Scientist: The surface this nanobody covers is a helical face and a neighbouring strand region of a Pseudomonas 4Fe-4S Wbl-type domain-containing protein.

The target sequence is: MSVTYLPLEAWNKHWKLDGLRVRCRLCGSAQCFTDAVAFSHALGCKARSLKAQYPGRELTSILHQKIQSGLS

The starting nanobody is: QLQLQESGPGLVKPSETLSLTCTVSGGSSIYSYYYYGWIRQPPGKGLEWIGFINYRGNKYYEPSLENRVTISVDTSKNQFSLKLSSVTAADTAVYYCARDTFDTDEFHRGQGTLVTVSS

Predicted complex (target, then binder):
Amino acid sequence: MSVTYLPLEAWNKHWKLDGLRVRCRLCGSAQCFTDAVAFSHALGCKARSLKAQYPGRELTSILHQKIQSGLS
Amino acid sequence: QLQLQESGPGLVKPSETLSLTCTVSGGSSIYSYYYYGWIRQPPGKGLEWIGFINYRGNKYYEPSLENRVTISVDTSKNQFSLKLSSVTAADTAVYYCARDTFDTDEFHRGQGTLVTVSS
């Protein structure tokens, strides 16, 4: 039985990996994981937000924090 | 320039051991202050943590997998590996190898390799 890591579970709700790209689970739009620009959803995507979204940076931070917490 | 590349069999039979290798090229040697490890994404599901190991041998494995997982490092080949024993269909996933930097927010991963567990 796996331990739930809530920040990763929240990310998993909206995003997935597809090779070196991160992809929106609803509209299928994708960007390179390392792109510095905000994520651009397909027109009409229900997951669009008024705030800029940076799913690659978010995942990097989430995983880095998990590694760091395991070291404490 | 830094590249991580997964390699290994794409098909594994139930009850056998899944074995993958990650080759690190174009960057610092594996002796540096880095963490090396694995994450996976089952089809239609979210990313799951598997575990990481540092150059001093400190390990952090997902508790539910801990008794089936071994991550090891081969510094002479700039490679690290995953062995996951006693696999079932639930272990079918795209497996990503990854490297994290101790002091900076730099996280690199490979493009992933699909491993299917099937008879």

How should I read the comparisons?

Colleague: The structures and the effects on binding are all computed, and none has been tested by experiment. Each round is compared with the template, the best design so far. Substitutions are always in the binder, and numbering runs sequentially along each chain, without an antibody scheme.

Scientist: What happens with Tyr60Asn/Phe107Tyr?

Colleague: The modelled interaction gets much weaker. In the template, Tyr60 in CDR2 hydrogen bonds to target Lys66 and lies against it and Gly70, while Phe107 in CDR3 rests on target Thr60 and Leu63. The variant has no reliable placement, so either the lost ring or the added hydroxyl could be responsible.

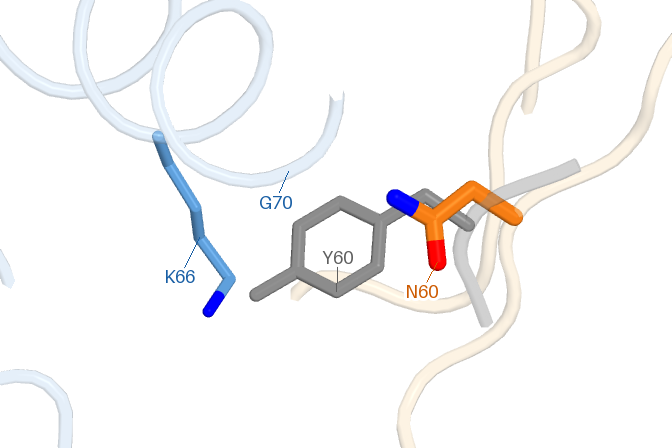
Tyr60Asn is overlaid on the template's pose near target Lys66 and Gly70, with the old side chain gray, the new one orange and target residues blue. Here and below, any dashes link polar atoms that lie close in one sampled model; the description keeps to bonds found in a majority of the models.

Scientist: And Tyr35Phe/Phe107Tyr?

Colleague: That is strongly disfavored by the calculation. Tyr35 in CDR1 covers target Ile67 and Leu71, and phenylalanine keeps the ring that could do so. With no dependable pose, suspicion falls on the shared Phe107Tyr, although it is not isolated.

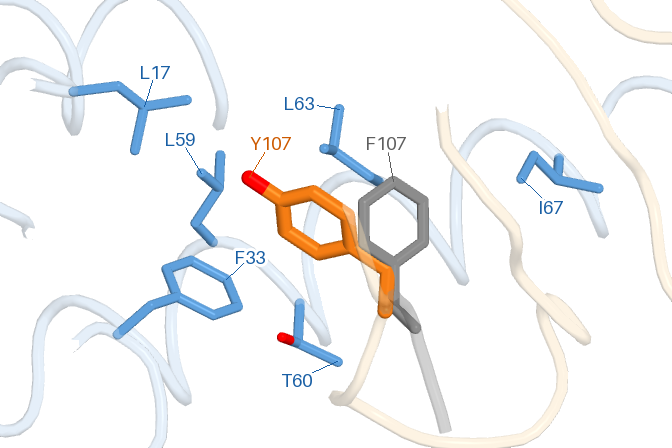
Phe107Tyr is laid onto the template's pose among target Leu59, Thr60 and Leu63.

Scientist: How does Tyr35Asn/Phe102Asn fare?

Colleague: It is expected to be a stronger binder and becomes the template. Asn35 still sits against target Ile67 and Leu71. In CDR3, Phe102 touches target Leu71 and bonds through its backbone to target Gln68; Asn102 gives up the leucine contact and hydrogen bonds to Gln68. Binder Pro63 also leaves target Val3. Pairing two amides may help, but neither substitution can take the credit alone.

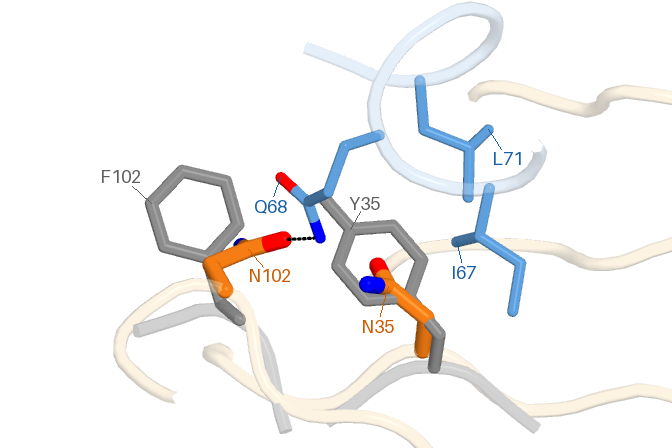
Tyr35Asn/Phe102Asn is shown with target Ile67, Gln68 and Leu71.

Scientist: What about Asn58Gln/Phe107Tyr on that template?

Colleague: A much weaker binder is expected. Asn58 in CDR2 only grazes target Leu71, so there seems little to lose there, yet the variant cannot be placed with confidence. Phe107Tyr is again the common factor, perhaps because its hydroxyl would be buried near target Leu63 without a good partner.

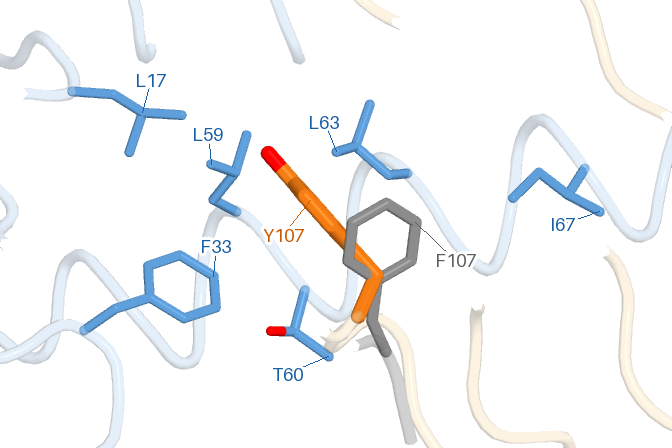
Phe107Tyr is superimposed on the template's pose beside target Phe33, Thr60 and Leu63.

Scientist: What does Phe52Tyr/Asp100Asn do?

Colleague: The modelled interaction gets weaker. Tyr52 in CDR2 keeps the contact with target Ile67 and adds a hydrogen bond to its backbone. Asn100 in CDR3 still bonds to target His64 but no longer presses against it or Ile67. Framework Leu47 and Trp49 gain contacts with target Leu8 and Leu63, respectively, while binder Tyr60 loses its hold on target Lys66. The gains apparently fail to cover the losses.

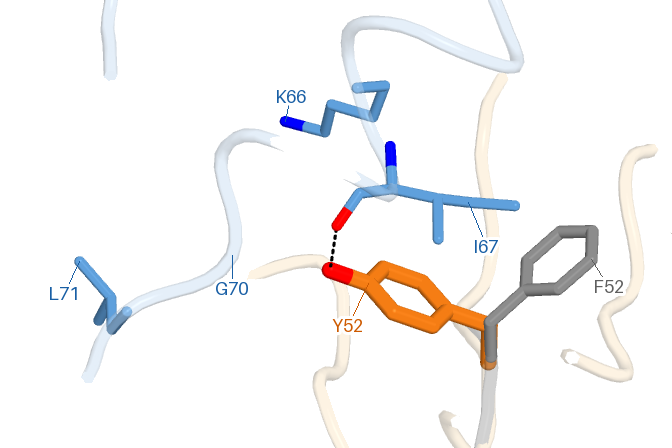
Phe52Tyr appears with target Lys66, Ile67, Gly70 and Leu71.

Scientist: And the round with Phe52Thr/Asn102Ile?

Colleague: The calculation heavily disfavors it, and no trustworthy pose emerges. Threonine may be too short to reach target Ile67 as Phe52 does, and isoleucine has no polar side chain to replace the bond from Asn102 to target Gln68.

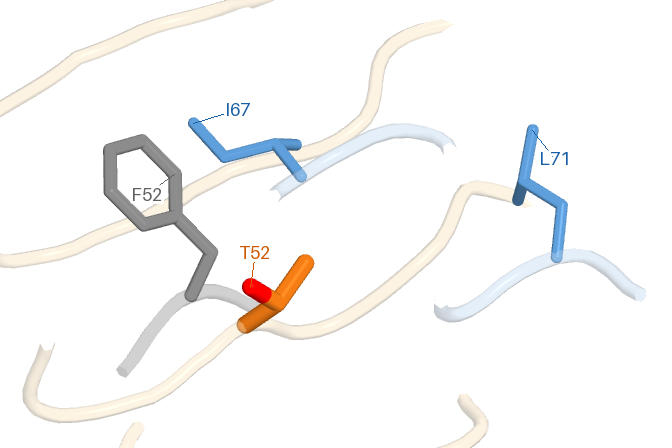
Phe52Thr is drawn beside target Ile67 and Leu71.

Scientist: How about Asn102Phe/Phe107Tyr?

Colleague: This is expected to be a far weaker binder. Its placement is too uncertain to read contacts. It removes the amide facing target Gln68, but the starting design holds a pose with Phe102, so the likelier problem is the recurring tyrosine near target Thr60 and Leu63.

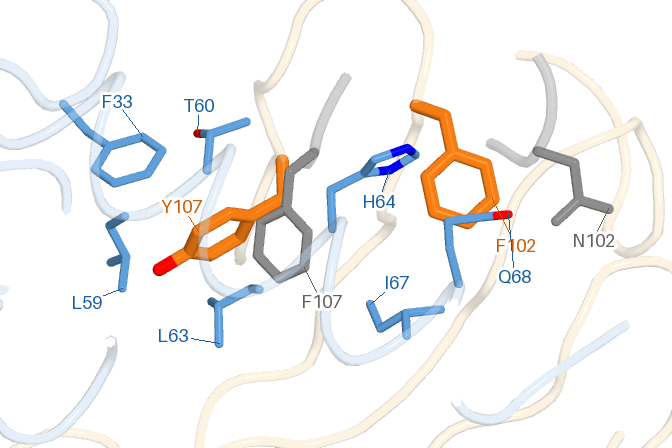
Asn102Phe/Phe107Tyr is overlaid on the template's pose near target Thr60, Leu63 and Gln68.

Scientist: What comes of Thr101Ser/Asn102Phe?

Colleague: The modelled interaction is about the same, and the template stays. Threonine and serine at CDR3 position 101 both just brush target His64 and Gln68. Phe102 does likewise, without the asparagine's hydrogen bond to Gln68, which suggests that bond is dispensable here.

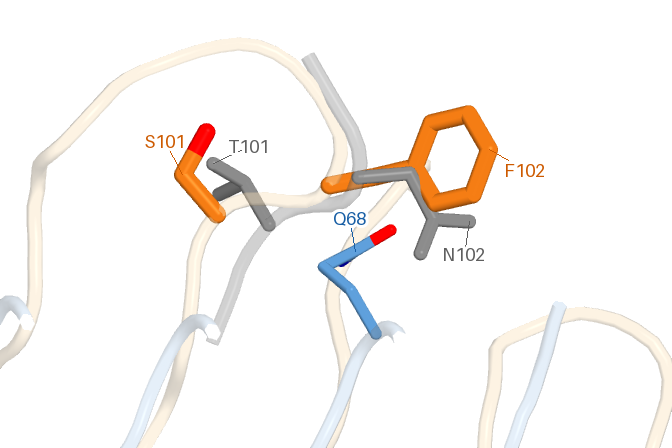
Thr101Ser/Asn102Phe is shown next to target Gln68.

Scientist: And Asn58Tyr/Thr104Ala?

Colleague: The calculation favors this pair, which is carried forward. In CDR3, Thr104 hardly reaches target His64, whereas Ala104 settles against it. Tyr58, like the asparagine, only skims target Leu71. Binder Gln41 gains contact with target Lys16, and target Gln68 now bonds to the backbone of binder Thr101 while losing its bond to Asn102. A smaller residue may let the loop sit closer, though the two substitutions are not separated.

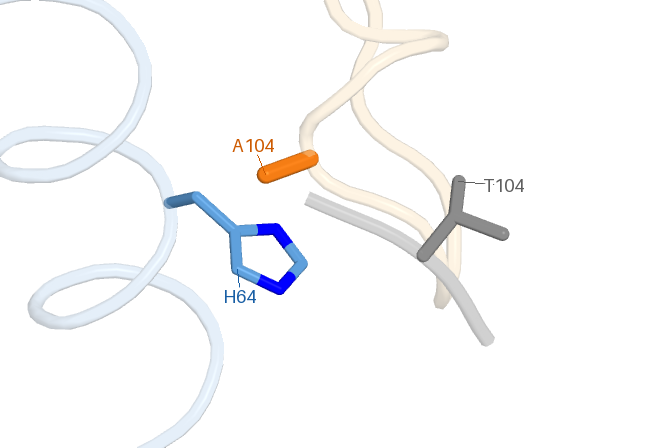
Thr104Ala is shown at target His64, with the old binder laid onto the new pose.

Scientist: What is the prediction for Asp100Gly/Phe107Lys?

Colleague: The modelled interaction gets far weaker, with no credible pose. The template's Asp100 hydrogen bonds to target His64 and Gln68 and leans on His64 and Ile67. Glycine removes that side chain and may loosen the loop, while lysine brings a charge to where Phe107 meets target Leu63. Either could be costly.

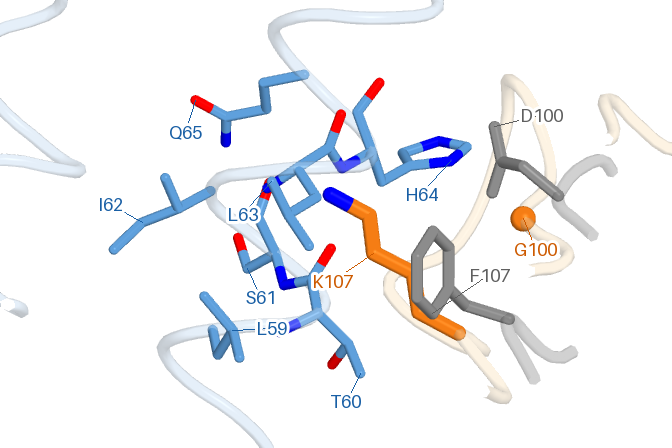
Asp100Gly/Phe107Lys is laid onto the template's pose along target Thr60, Leu63 and His64.

Scientist: How does Tyr58Asn/Lys59Pro compare?

Colleague: Predicted binding is essentially unchanged, so the template is kept. Both CDR2 positions have only glancing contact with target Leu71, before and after. This hints that Ala104 matters more than Tyr58 in the earlier gain, unless the proline is masking a loss.

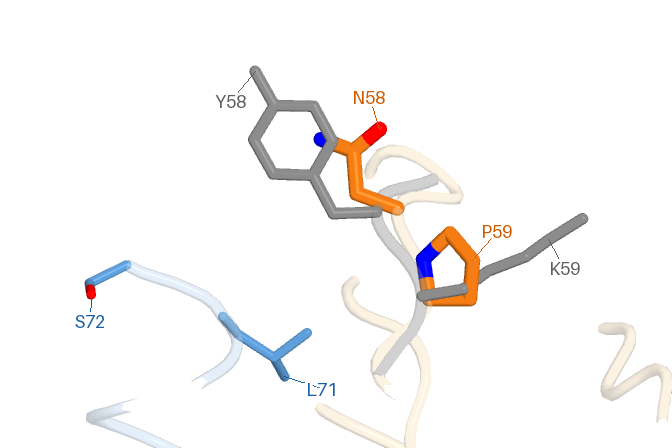
Tyr58Asn/Lys59Pro appears near target Leu71 and Ser72.

Scientist: What about Phe52Met/Ala104Thr?

Colleague: It is expected to be a much weaker binder. Met52 still meets target Ile67, but Thr104 has only marginal contact with target His64. Binder Gln41 stops packing against target Lys16 and Leu17, and binder Asp100 loses its bond to target Gln68. A flexible chain replacing a flat ring, or extra bulk at 104, may shift how the binder sits.

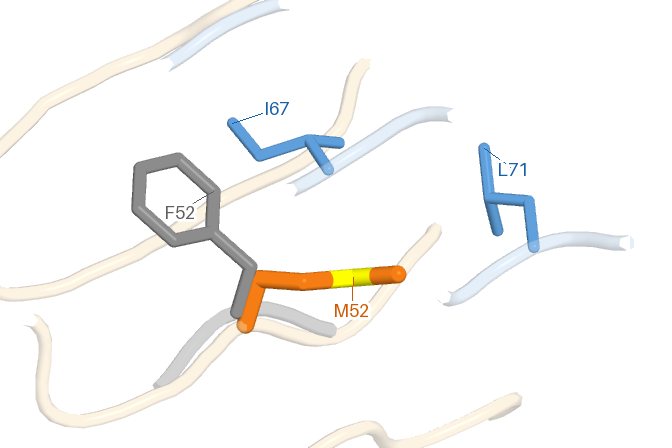
Phe52Met is shown with target Ile67 and Leu71.

Scientist: And Ile53Leu/Tyr58Ile?

Colleague: The calculation has no real preference, and the template stands. In CDR2, Ile53 grazes target Leu71 and Leu53 makes no lasting contact, while position 58 stays at the fringe of that same leucine. Binder Trp49 picks up target Leu63 without evident benefit.

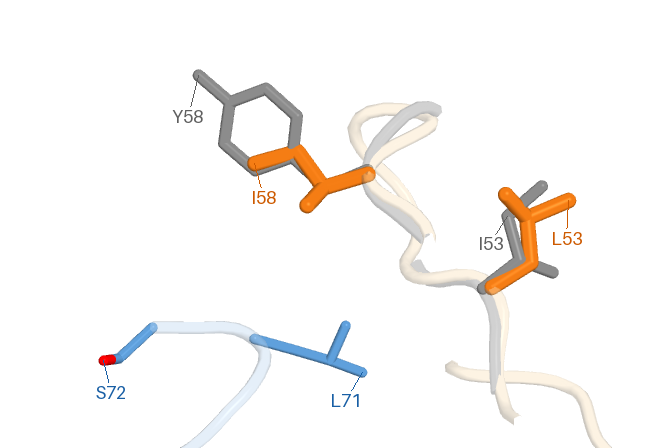
Ile53Leu/Tyr58Ile is drawn with target Leu71 and Ser72.

Scientist: Where does Asn54Ile/Tyr60Trp land?

Colleague: It is sharply disfavored by the calculation. In the template, Asn54 in CDR2 rests on target Leu71, and Tyr60 spans target Lys66, Gly70 and Leu71, bonding to the lysine. Tryptophan is larger and lacks the hydroxyl, and branched isoleucine may crowd the loop, but without a reliable pose these remain guesses.

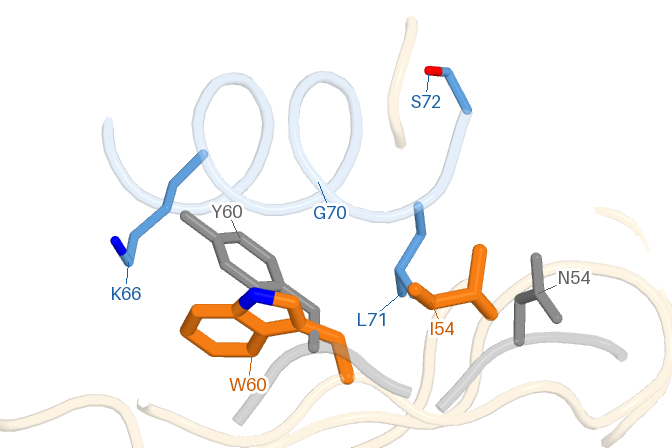
Asn54Ile/Tyr60Trp is superimposed on the template's pose near target Lys66, Gly70 and Leu71.

Scientist: What does Tyr60Glu/Ala104Thr give?

Colleague: A weaker binder is expected. Glutamate might seem a natural partner for target Lys66, but Glu60 keeps only the contact with target Gly70. Thr104 does lie against target His64 here, yet binder Asp100 and Thr101 both lose their bonds to target Gln68. A complementary charge apparently cannot reproduce the tyrosine's contacts, though Thr104 may share the blame.

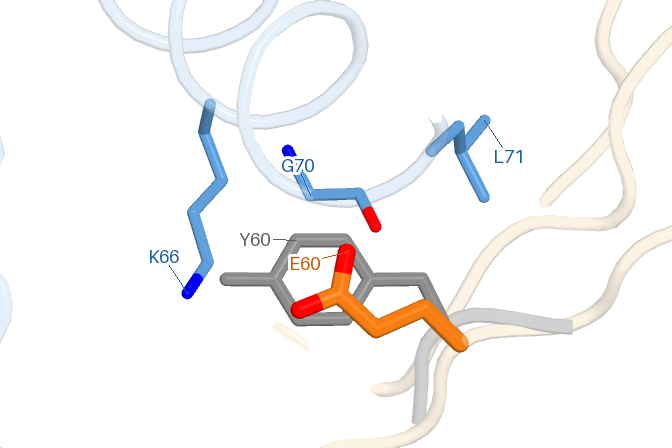
Tyr60Glu appears beside target Lys66, Gly70 and Leu71.

Scientist: And Tyr60Ser/Asn102Ile?

Colleague: The modelled interaction weakens. Ser60 loses target Lys66 and scarcely reaches Gly70 and Leu71, plausibly because it is so short. Position 102 is peripheral before and after. Also lost are the contact of binder Gln41 with target Lys16, the bond from Asp100 to target Gln68, and that from the Thr101 backbone to target His64.

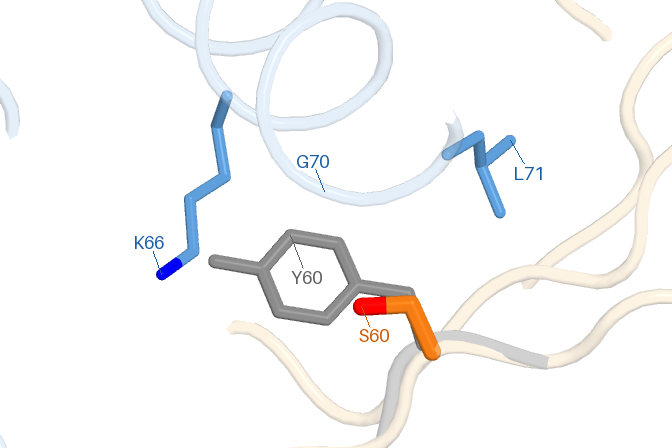
Tyr60Ser is shown with target Lys66, Gly70 and Leu71.

Scientist: How does Asn102Phe/Ala104Thr turn out?

Colleague: The calculation strongly disfavors it and gives no dependable placement. The template's Asn102 only brushes target His64 and Gln68, while Ala104 fits against His64. Both replacements add bulk, but Phe102 and Thr104 coexist in earlier designs that hold a pose, so the contacts do not explain a drop this large.

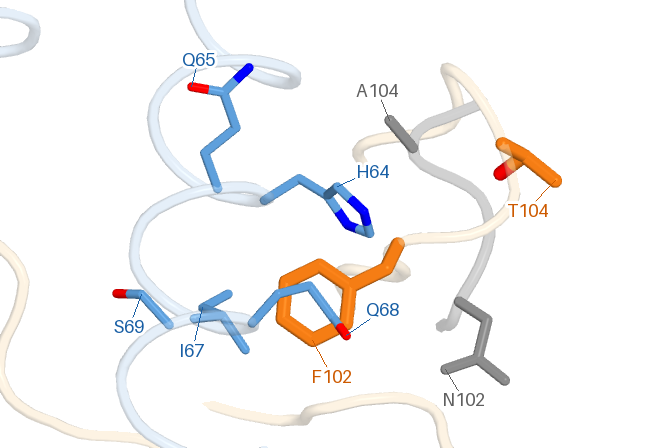
Asn102Phe/Ala104Thr is overlaid on the template's pose near target His64, Ile67 and Gln68.

Scientist: What happens with Asn35Tyr/Lys59Pro?

Colleague: The modelled interaction gets stronger, making this the template. Tyr35 keeps the contacts with target Ile67 and Leu71 and adds Gln68, while Pro59, like the lysine, just skims Leu71. Framework Ile39 gains target Leu63, although the bonds from Asp100 to target Gln68 and from the Thr101 backbone to target His64 disappear. The ring's broader coverage may help, but an earlier favored pair removes this same tyrosine, so any benefit may depend on context.

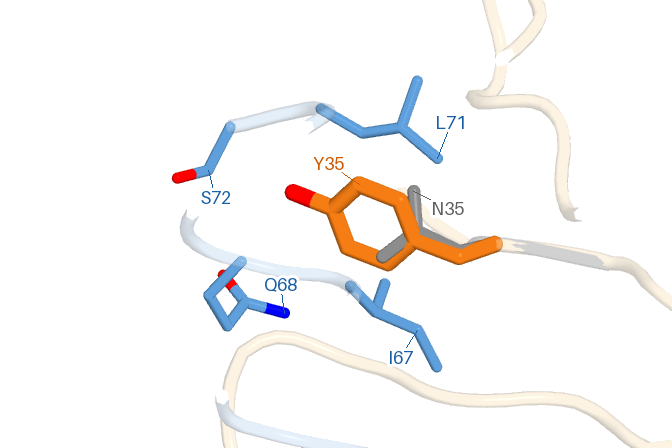
Asn35Tyr is drawn with target Ile67, Gln68 and Leu71.

Scientist: And Tyr35Phe/Thr101His?

Colleague: It is expected to bind about as well, so the template stays. Phe35 keeps the tyrosine's contacts and adds target Ser72, suggesting the hydroxyl is unnecessary. His101 preserves the backbone bond to target Gln68. Binder Asn54 loses its packing and hydrogen bond with target Leu71, while binder Tyr58 closes onto that leucine and Asp100 regains its bond to target Gln68.

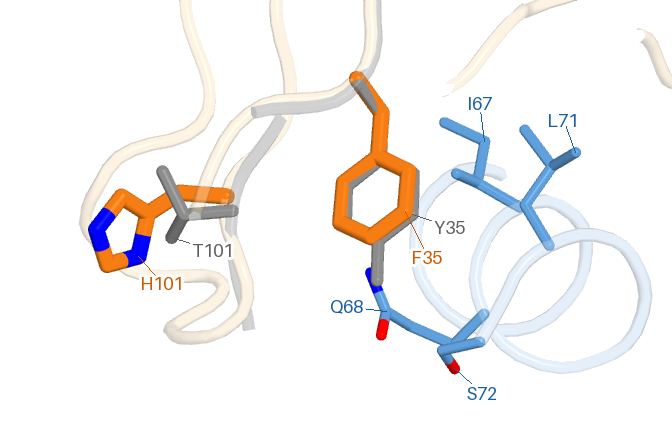
Tyr35Phe/Thr101His appears with target Ile67, Gln68, Leu71 and Ser72.

Scientist: Which design comes out best overall?

Colleague: The template from the Asn35Tyr/Lys59Pro round, which is expected to be a much stronger binder than the start and has a confidently predicted interface. With Tyr35 restored, its net substitutions are Asn58Tyr/Lys59Pro/Phe102Asn/Thr104Ala.

Its sequence is: QLQLQESGPGLVKPSETLSLTCTVSGGSSIYSYYYYGWIRQPPGKGLEWIGFINYRGYPYYEPSLENRVTISVDTSKNQFSLKLSSVTAADTAVYYCARDTNDADEFHRGQGTLVTVSS

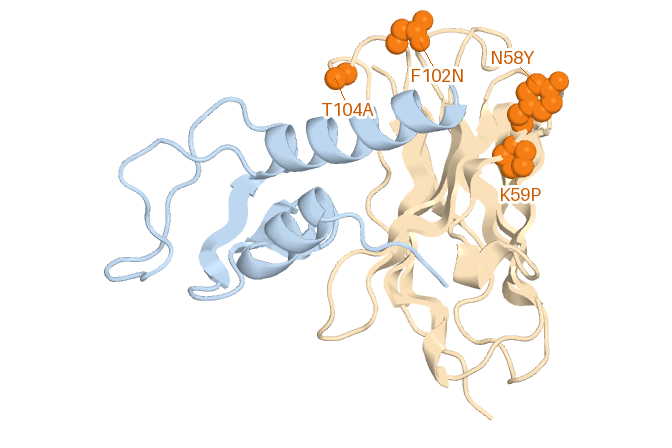
The whole final complex is shown with the target pale blue, the binder pale orange and the side chains that differ from the start as orange spheres.

Scientist: So what does this target want from a binder?

Colleague: The predictions favor aromatic rings along its helix: Phe107 on target Thr60 and Leu63, Phe52 on target Ile67, and Tyr60 across target Lys66, Gly70 and Leu71, with a hydrogen bond to the lysine. Either tyrosine or phenylalanine serves at binder position 35, where asparagine is also accommodated. In CDR3, they favor Asp100 and a small Ala104 against target His64, with the backbone at 101 bonding to target Gln68.

The framework supplies much of the remaining interface, though it is never varied. Leu47 sits on target Trp11, Leu17 and Leu59, Trp49 on target Lys66 and Ile67, and Gln41, Tyr96 and Arg109 gather around target Leu17. Binder positions 53, 58, 59 and 101 look tolerant of different side chains, while 102 gives mixed results.

Because substitutions come in pairs, individual blame is inferred. Still, the predictions disfavor every variant that replaces Phe52, Tyr60, Asp100 or Phe107, or returns threonine to 104. They favor keeping those side chains and avoiding even an added hydroxyl on the two phenylalanines.